# Tuning a nanobody against a cyanobacterial pyrophosphatase

The target is inorganic pyrophosphatase from Cyanobacteriota, an enzyme that splits pyrophosphate into phosphate. The binder is a 118-residue nanobody. All structures and binding effects here are computed, and none has been measured.

Target sequence: MDLSRLSPSPSSGLVNLLVEIPAGSRNKYRFSHSTGLMVLDRVLHSSIRYPFDYGFVPNTLAADGSPLDAMVIMAEPTYAGCLIRARPIGLLELKDNNVDDAKLLCVPDADPGQREIHSIRQIAPAQLEEVAEFFRTCRSFEGRSIEVSGWRDAGSVPALLDQCIQAAN

Starting nanobody: QVQLVESGGGLVQPGGSLRLSCVASGFTISDYPMNWFRQAPGKEREFVAGVRDYDGKTYYADSVKGRFTVSRDDAKNTVYLQMNSLKPEDTGVYYCKRSDSDSLFNLWGQGTQVTVSS

Backbone model:
């Protein structure tokens, strides 16, 4: 797999997301450029279970110097190294050690059951709060805190995505 | 043990140069985006420069473009920041960061002080 050739956005309104942590997994995976394989990067602490498939948008540069992070709401978890064509419906704004961080929330384009979902307003508020609370609570082991600033709707995504794509050029 | 150790900071006059080093242990630096951040007293950490993992492409904050160069030596498992034409506003603690696609797993070094004063 050659990530340098993947478009961050395969068409208007969509992103490519490479999964690194399947929903419910204690295992975090990473693509190893040196071996060309998905490798087990670490086994997560026993209290950590991601509520969604989690990964990044290739060939983007976010404000924190890493690729733009993304989460996707799946009926069933995918697998590490799965490339998902996903529709962003909003974003979560965070700070990690006083550095701004943003994570896209997406639905899979290939799921006909989610075809009509285009906005976080269509997601149960309790589910959005569960996601935000997950990030608030994950940092007890390192003495760092993640501050959750809040959710922004889908209308905020195009400007952020364009900025991250341009910063990576 | 996974860690990042920065070195090379110090006191320098305006217009001078410094070279920072960030030695990584416990992982291979070419497998992760590696970044430099800095923090002046009373301010938030800000991005300075970075090198992408799979192709080594480099990125710079506007305030340092043309003056700073980030590089990666895979054989030494080390990231460098060459800082030229230093200005008083470059003063701060410089941190090496191993970026992860999930910020929960970002790794920060302890930092090295850079002071630019006349």
């Amino acid at each position: 797999m050659d990530l340098s050739r993947l478009s961050p956005s395969p068409s208007s309104g969509l992103v490519n997301l490479l999964v690194e942590i399947p929903a419910g997994s204690r295992n975090k995976y990473r693509f190893s450029h040196s071996t060309g394989l998905m490798v087990l990067d670490r086994v997560l602490h026993s209290s950590i279970r991601y509520p969604f498939d989690y990964g990044f948008v290739p060939n983007t540069l976010a404000a924190d110097g890493s690729p733009l992070d993304a989460m996707v709401i799946m009926a069933e978890p995918t697998y590490a190294g799965c490339l998902i064509r996903a529709r962003p419906i909003g974003l979560l704004e965070l700070k990690d050690n006083n550095v701004d961080d943003a994570k896209l929330l997406c639905v899979p384009d290939a799921d006909p059951g989610q075809r009509e979902i285009h906005s976080i307003r269509q997601i149960a508020p309790a589910q959005l709060e569960e996601v935000a609370e997950f990030f608030r609570t994950c940092r007890s082991f390192e003495g760092r805190s993640i501050e959750v600033s809040g959710w922004r709707d889908a209308g905020s995504v195009p400007a952020l995505l364009d900025q991250c794509i341009q910063a990576a050029n | 043990q996974v860690q990042l150790v920065e070195s090379g900071g110090g006191l320098v006059q305006p217009g001078g140069s410094l070279r920072l080093s960030c030695v990584a242990s416990g992982f291979t630096i070419s497998d992760y985006p590696m970044n430099w951040f800095r923090q002046a007293p009373g301010k938030e950490r800000e991005f300075v420069a970075g090198v992408r993992d799979y192709d080594g492409k480099t990125y710079y904050a506007d305030s340092v473009k043309g003056r700073f160069t980030v590089s990666r030596d895979d054989a030494k498992n080390t990231v460098y920041l060459q800082m030229n034409s230093l200005k008083p506003e470059d003063t701060g603690v410089y941190y090496c960061k191993r970026s992860d696609s999930d910020s929960l797993f970002n790794l920060w070094g302890q930092g090295t002080q850079v002071t630019v004063s006349s």

Numbering runs sequentially along each chain, with no antibody scheme. The nanobody's CDR3 loop lies among charged and aromatic target residues, including K28, R42, Y50 and K103. CDR1 meets target R30, CDR2 reaches the target's C-terminus, and the framework rests against target D64 and V99.

Each step mutates the best design so far, called the template, and is compared with it.

## D31S/S99P/S103P

What do two CDR3 prolines and a serine in CDR1 do? Binder D31 starts with a salt bridge to target R30, S99 touches target S66, and S103 hydrogen-bonds to target D101, K103 and the R144 backbone.

The modelled interface improves, and this becomes the template. P103 packs against target K103, F135 and I146, P99 only grazes the surface, and S31 holds target R30 through its backbone. The prolines may stiffen the loop while one finds nonpolar company, though no mutation can be credited alone.

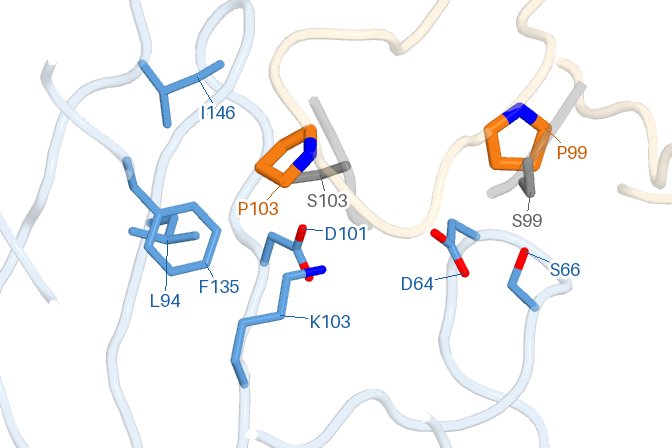
S103P and S99P near target D64, S66, K103, F135 and I146, with old side chains gray, new ones orange and target residues blue. Only one of the repeated predictions is pictured each time, with dashes for its possible hydrogen bonds; the text goes by what most predictions agree on, which may be fewer bonds.

## Y32N/N35E/L104I

How do two CDR1 changes combine with a leucine isomer? Binder Y32 rests on target R30, N35 bonds to the target's D64 backbone, and L104 lies against target R139, S140, R144 and I146.

The modelled interface deteriorates sharply. The nanobody finds no reliable placement, so there are no contacts to interpret. Glutamate beside the acidic target D64 is one possible cause.

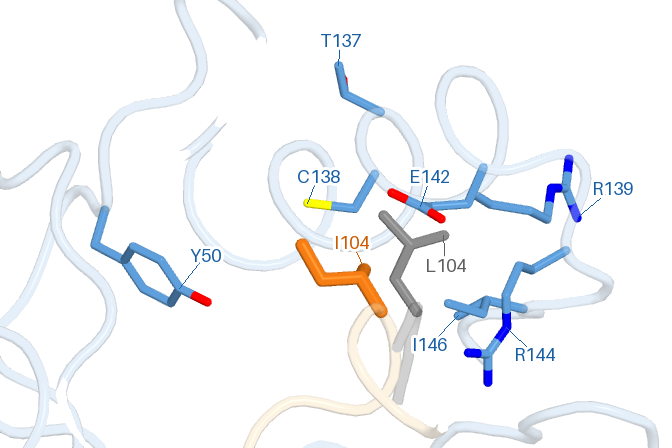
L104I with target C138, R139, R144 and I146.

## K57R/P103Y/F105G

What if CDR3 gains one aromatic ring and loses another, while CDR2 takes an arginine? Binder K57 bonds to the target's N169 backbone, P103 sits by target F135, and F105 covers target K28, R42 and L44.

This brings a large deterioration in the modelled interface. R57 keeps the backbone bond and Y103 reaches widely, hydrogen-bonding to target D101, but G105 hardly meets R42. Uncovering that patch may cost more than tyrosine adds.

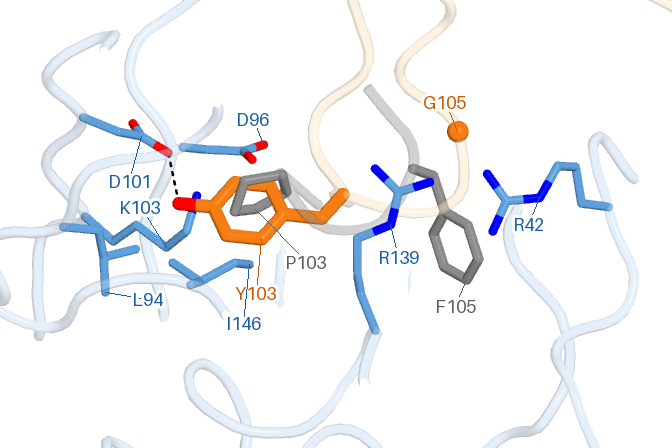
P103Y and F105G with target R42, D101, K103 and R139.

## K57L/Y59D

How does CDR2 respond to a more negative charge? Binder K57 holds the backbone of the target's terminal N169, and Y59 leans on target L61.

The modelled interface deteriorates badly. L57 touches target A168 but cannot make lysine's hydrogen bond, while D59 puts a carboxylate against L61. Both plausibly suit a nonpolar patch beside a chain terminus poorly.

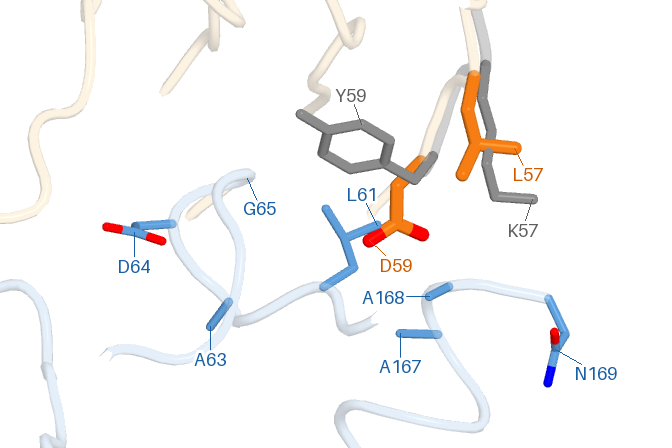
K57L and Y59D with target L61, A168 and N169.

## P103R/F105Y

What do arginine and tyrosine make of CDR3? Binder P103 contacts target K103, F135 and I146, and F105 spans target K28, R42 and L44.

The modelled interface deteriorates, though less severely than in the preceding step. R103 forms salt bridges with target D64, D69 and D101, but sits near the positive target K103. Y105 keeps target R42 and meets E142, leaving K28 and L44. The new ion pairs apparently cannot repay the lost packing.

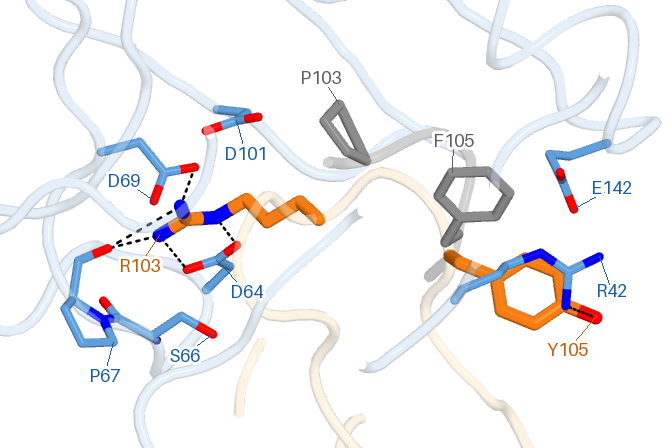
P103R and F105Y with target R42, D64, D69, D101 and E142.

## R98W/S101Y/D102G

Can aromatics and a glycine replace polar CDR3 residues? Binder R98 sits near the like-charged target R42. S101 hydrogen-bonds to target K28 and, through its backbone, to target Y54 and K103. D102 engages target Y50 and R139.

The modelled interface deteriorates steeply. W98 finds no lasting partner, Y101 leans on target K28 and R30, and G102 makes only glancing contact. Dismantling the loop's polar network is the likely cost.

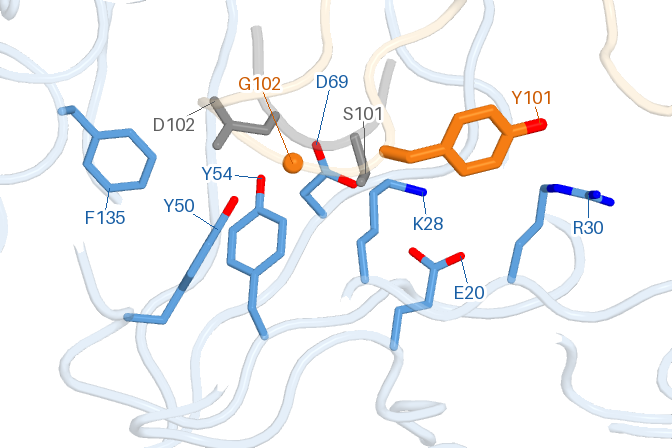
S101Y and D102G with target K28, R30, Y50 and Y54.

## N35S/Y59L

What happens with smaller side chains along the target's L61–G65 loop? Binder N35 bonds to the backbone of target D64, and Y59 contacts target L61.

Here the modelled interface improves, and both mutations join the template. S35 just brushes D64, L59 settles on target A63, and binder K57 now packs against L61. Less bulk may let this loop seat more comfortably, although the two effects cannot be separated.

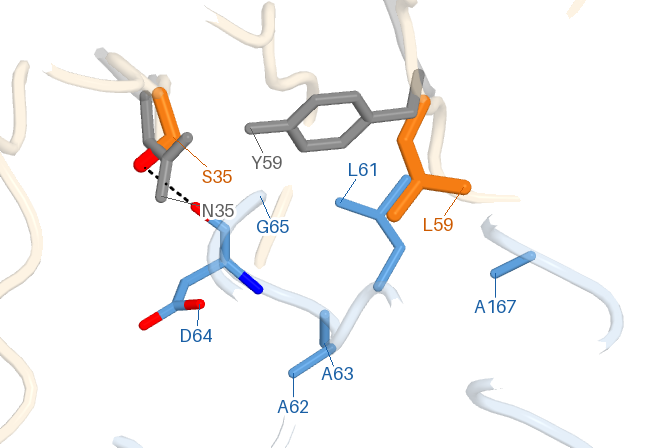
Y59L and N35S with target L61, A63 and D64.

## P33S/L59R/D100T

What follows when CDR2 gains a charge, CDR3 loses one and CDR1 gives up a proline? Binder P33 touches target S66, L59 touches target A63, and D100 forms salt bridges with target K28 and R42.

A large deterioration of the modelled interface follows. S33 and T100 scarcely reach the target, and R59 shifts to target L61 and A167. The missing salt bridges are a likely contributor.

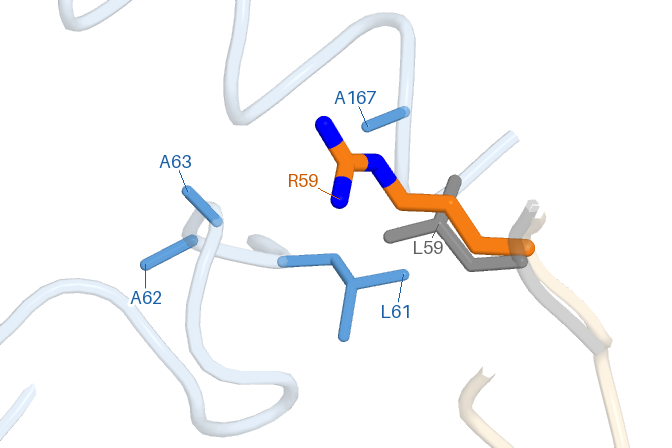
L59R with target L61, A63 and A167.

## P33L/F105L

Can leucine stand in for two different rings? Binder P33 rests on target S66, and F105 on target K28, R42 and L44.

The modelled interface deteriorates markedly. Both leucines keep those partners, so the local contacts do not explain it. Farther away, binder K57 and L59 lose their packing, which hints at a shifted pose.

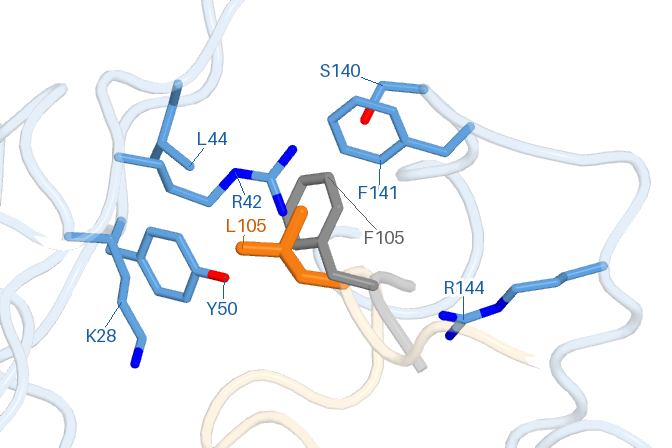
F105L with target K28, R42 and L44.

## S35K/L104F

Is there use for more bulk at positions 35 and 104? Binder S35 skims target D64, while L104 nestles against target R139, S140 and R144–I146.

The modelled interface deteriorates heavily. K35 hydrogen-bonds to target S66 and the D64 backbone. F104 meets target R139 and F141 but leaves I146, and binder K57 loses its hold on the C-terminus. The larger side chains may be nudging the nanobody out of position.

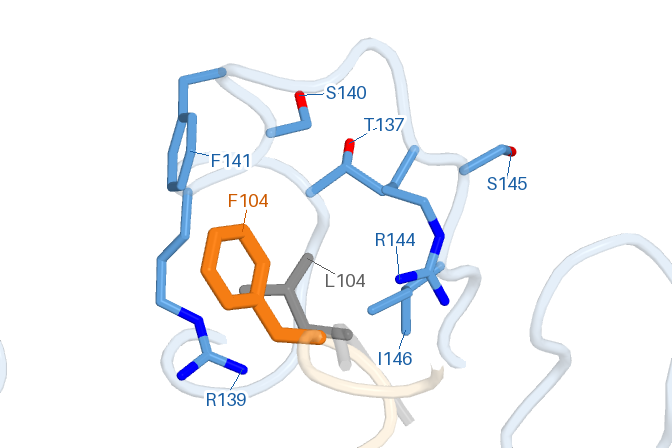
L104F with target R139, F141, R144 and I146.

## S31F/S101D

How do phenylalanine and aspartate compare with two serines? The backbone of binder S31 bonds to target R30, and S101 bonds to target K28, Y54 and K103.

The result is a much deteriorated modelled interface. F31 keeps the backbone bond and adds nothing. The new aspartate forms a salt bridge with K28, but also approaches target E20 and D69, whose repulsion probably outweighs it.

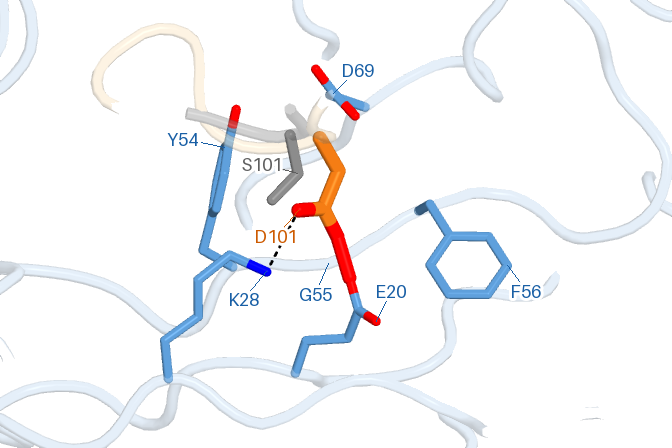
S101D with target E20, K28 and D69.

## Y32E/N106Y

What if CDR1 loses a tyrosine and CDR3 gains one? Binder Y32 lies on target R30, and N106 hydrogen-bonds to target D96.

The modelled interface deteriorates by a wide margin. E32 pairs with target R42 but comes close to target D41, and Y106 only grazes its neighbours. Again, an added acid meets mixed charges, and the lost D96 bond may matter too.

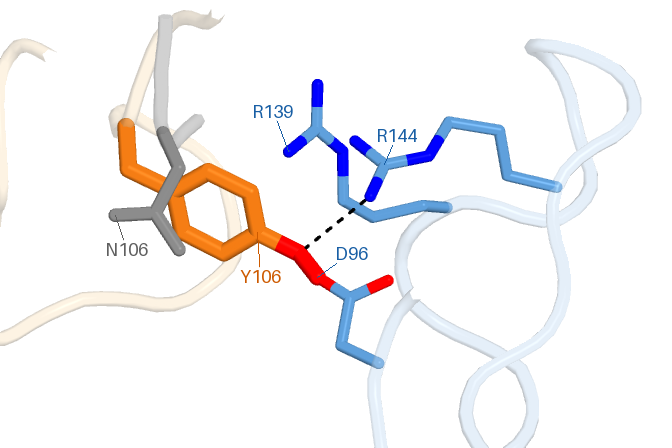
N106Y with target D96, R139 and R144.

## Y32Q/R52Y/D100W

How does one mutation in each CDR play out? Binder Y32 contacts target R30, R52 lightly meets target T60, L61 and G65, and D100 pairs with target K28 and R42.

The modelled interface deteriorates drastically, and no trustworthy pose emerges. Bulky tryptophan in place of the paired aspartate is a reasonable suspect, but there are no contacts to confirm it.

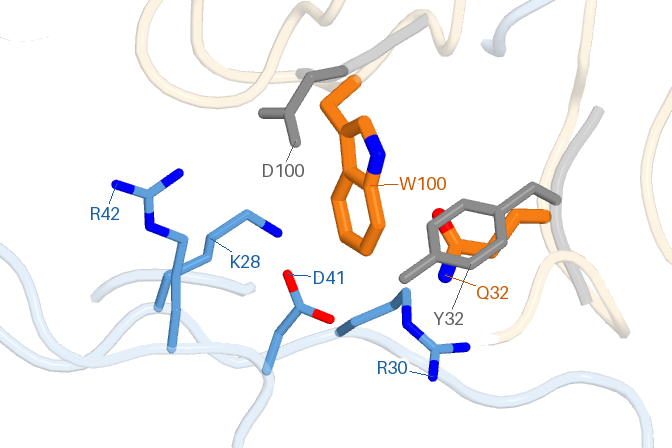
D100W and Y32Q with target K28, R30, D41 and R42.

## L104F/F105M

Does it matter which of two neighbours carries the ring? Binder L104 fits against target R139, S140 and R144–I146, and F105 against target K28, R42 and L44.

The modelled interface deteriorates sharply. F104 packs only on target C138, M105 only on R42, and binder D102 loses its salt bridge to R139. These sites seem to need particular shapes as well as hydrophobicity.

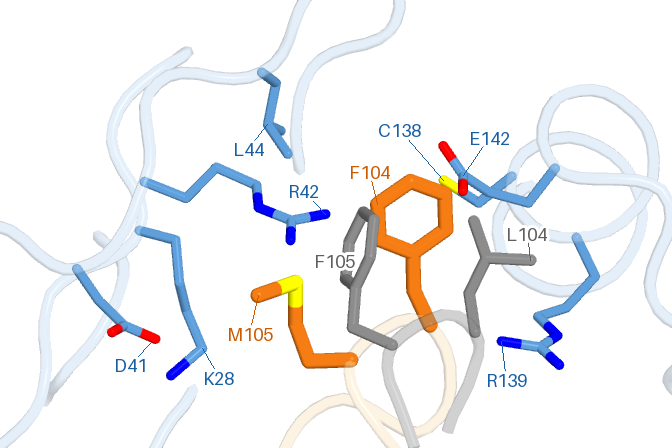
L104F and F105M with target R42, L44, C138 and R139.

## D100S/S101D/L104V

What if the acid moves one place along CDR3 and the leucine shortens? Binder D100 pairs with target K28 and R42, S101 bonds to K28, and L104 reaches target R139 and I146.

The deterioration in the modelled interface is large. The relocated aspartate retains K28 but faces target E20, S100 loses the R42 bridge, and V104 packs only against target C138. Where the charge sits appears to matter.

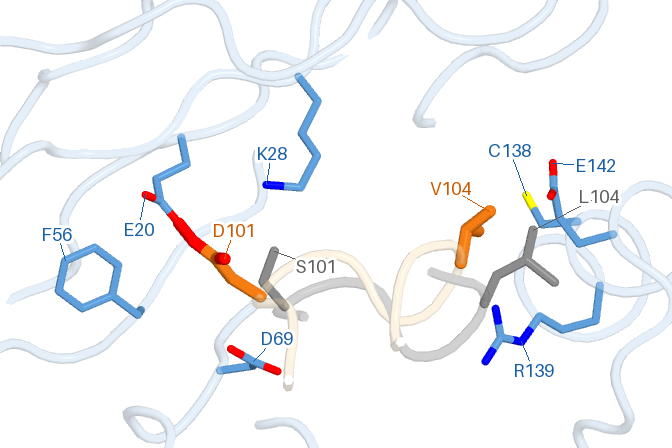
L104V and S101D with target E20, K28, C138 and R139.

## S101H/F105Q

How do histidine and glutamine fare in CDR3? Binder S101 bonds to target K28, Y54 and K103, and F105 covers target K28, R42 and L44.

The modelled interface deteriorates greatly. H101 bonds to target E20 and packs on target Y54, F56 and D69, while Q105 bonds to R42. Neither engages K28, and L44 loses its cover, losses the new bonds seemingly cannot offset.

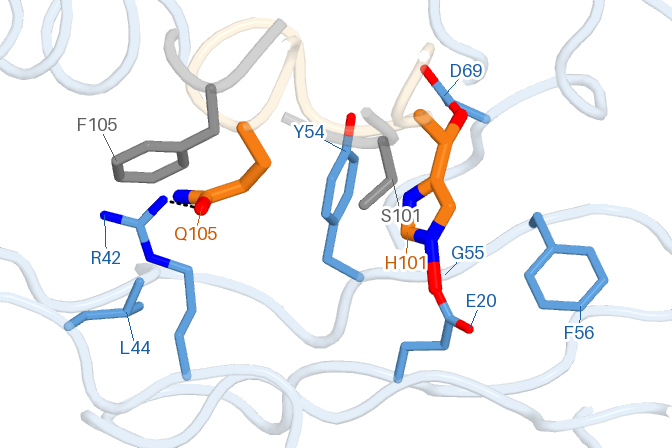
S101H and F105Q with target E20, R42, Y54 and F56.

## Y32Q/L104M

What do two flexible, uncharged side chains do? Binder Y32 packs on target R30, and L104 on target R139, S140 and R144–I146.

The modelled interface holds about level, and the template stays. Q32 hardly reaches R30, so tyrosine's packing looks dispensable here. M104 keeps R139, S140 and R144, including the backbone bond, perhaps because methionine can mould itself into leucine's space.

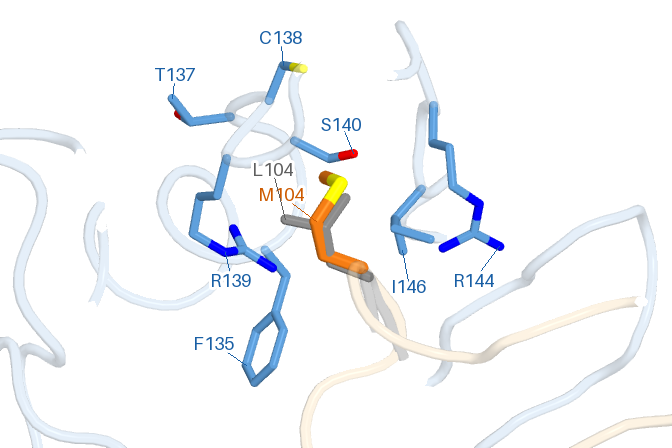
L104M with target C138, R139, S140 and R144.

## K57F/L59R/R98E

What comes of moving CDR2's positive charge and reversing one in CDR3? Binder K57 holds target L61, A168 and N169, L59 rests on target A63, and R98 sits near target R42.

The modelled interface deteriorates severely. F57 loses the N169 bond, R59 meets target L61, A167 and the A62 backbone, and E98 makes no salt bridge with R42. Removing an apparent repulsion seems not to compensate for disturbing CDR2.

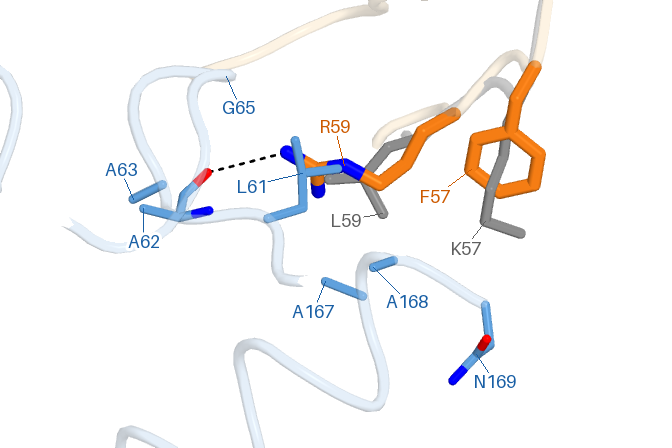
L59R and K57F with target L61, A62, A167 and A168.

## The best design

The best design comes from step 7 and carries D31S/N35S/Y59L/S99P/S103P. Its modelled interface is greatly improved over the start and is predicted with confidence.

Final nanobody: QVQLVESGGGLVQPGGSLRLSCVASGFTISSYPMSWFRQAPGKEREFVAGVRDYDGKTLYADSVKGRFTVSRDDAKNTVYLQMNSLKPEDTGVYYCKRPDSDPLFNLWGQGTQVTVSS

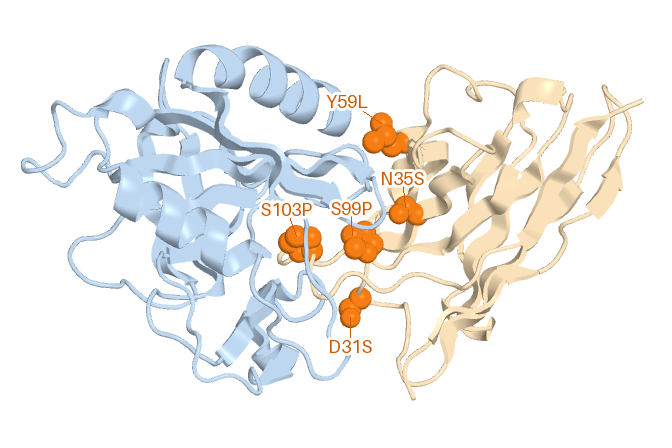
The whole final complex, with the target pale blue, the binder pale orange and side chains that differ from the start as orange spheres.

## What this target wants

Every step changes several residues, so preferences at single positions are inferences.

The predictions favor a CDR3 that carries the interface with closely matched side chains. On the binder, they favor an acid at 100 for target K28 and R42, a small neutral serine at 101, and aspartate at 102 for target Y50 and R139. Proline suits 103, beside target F135 and I146. Position 104 takes leucine or apparently methionine, and 105 prefers phenylalanine over target K28, R42 and L44.

Outside CDR3, the predictions favor a small residue at binder position 35, lysine at 57 for the target's C-terminus, and leucine at 59 against target A63.

They disfavor added acids near target E20, D41 or D69, charges at binder position 59, and aromatic or beta-branched residues at 104. New salt bridges repeatedly accompany poorer modelled interfaces, so judge each by its neighbours and by the packing it displaces.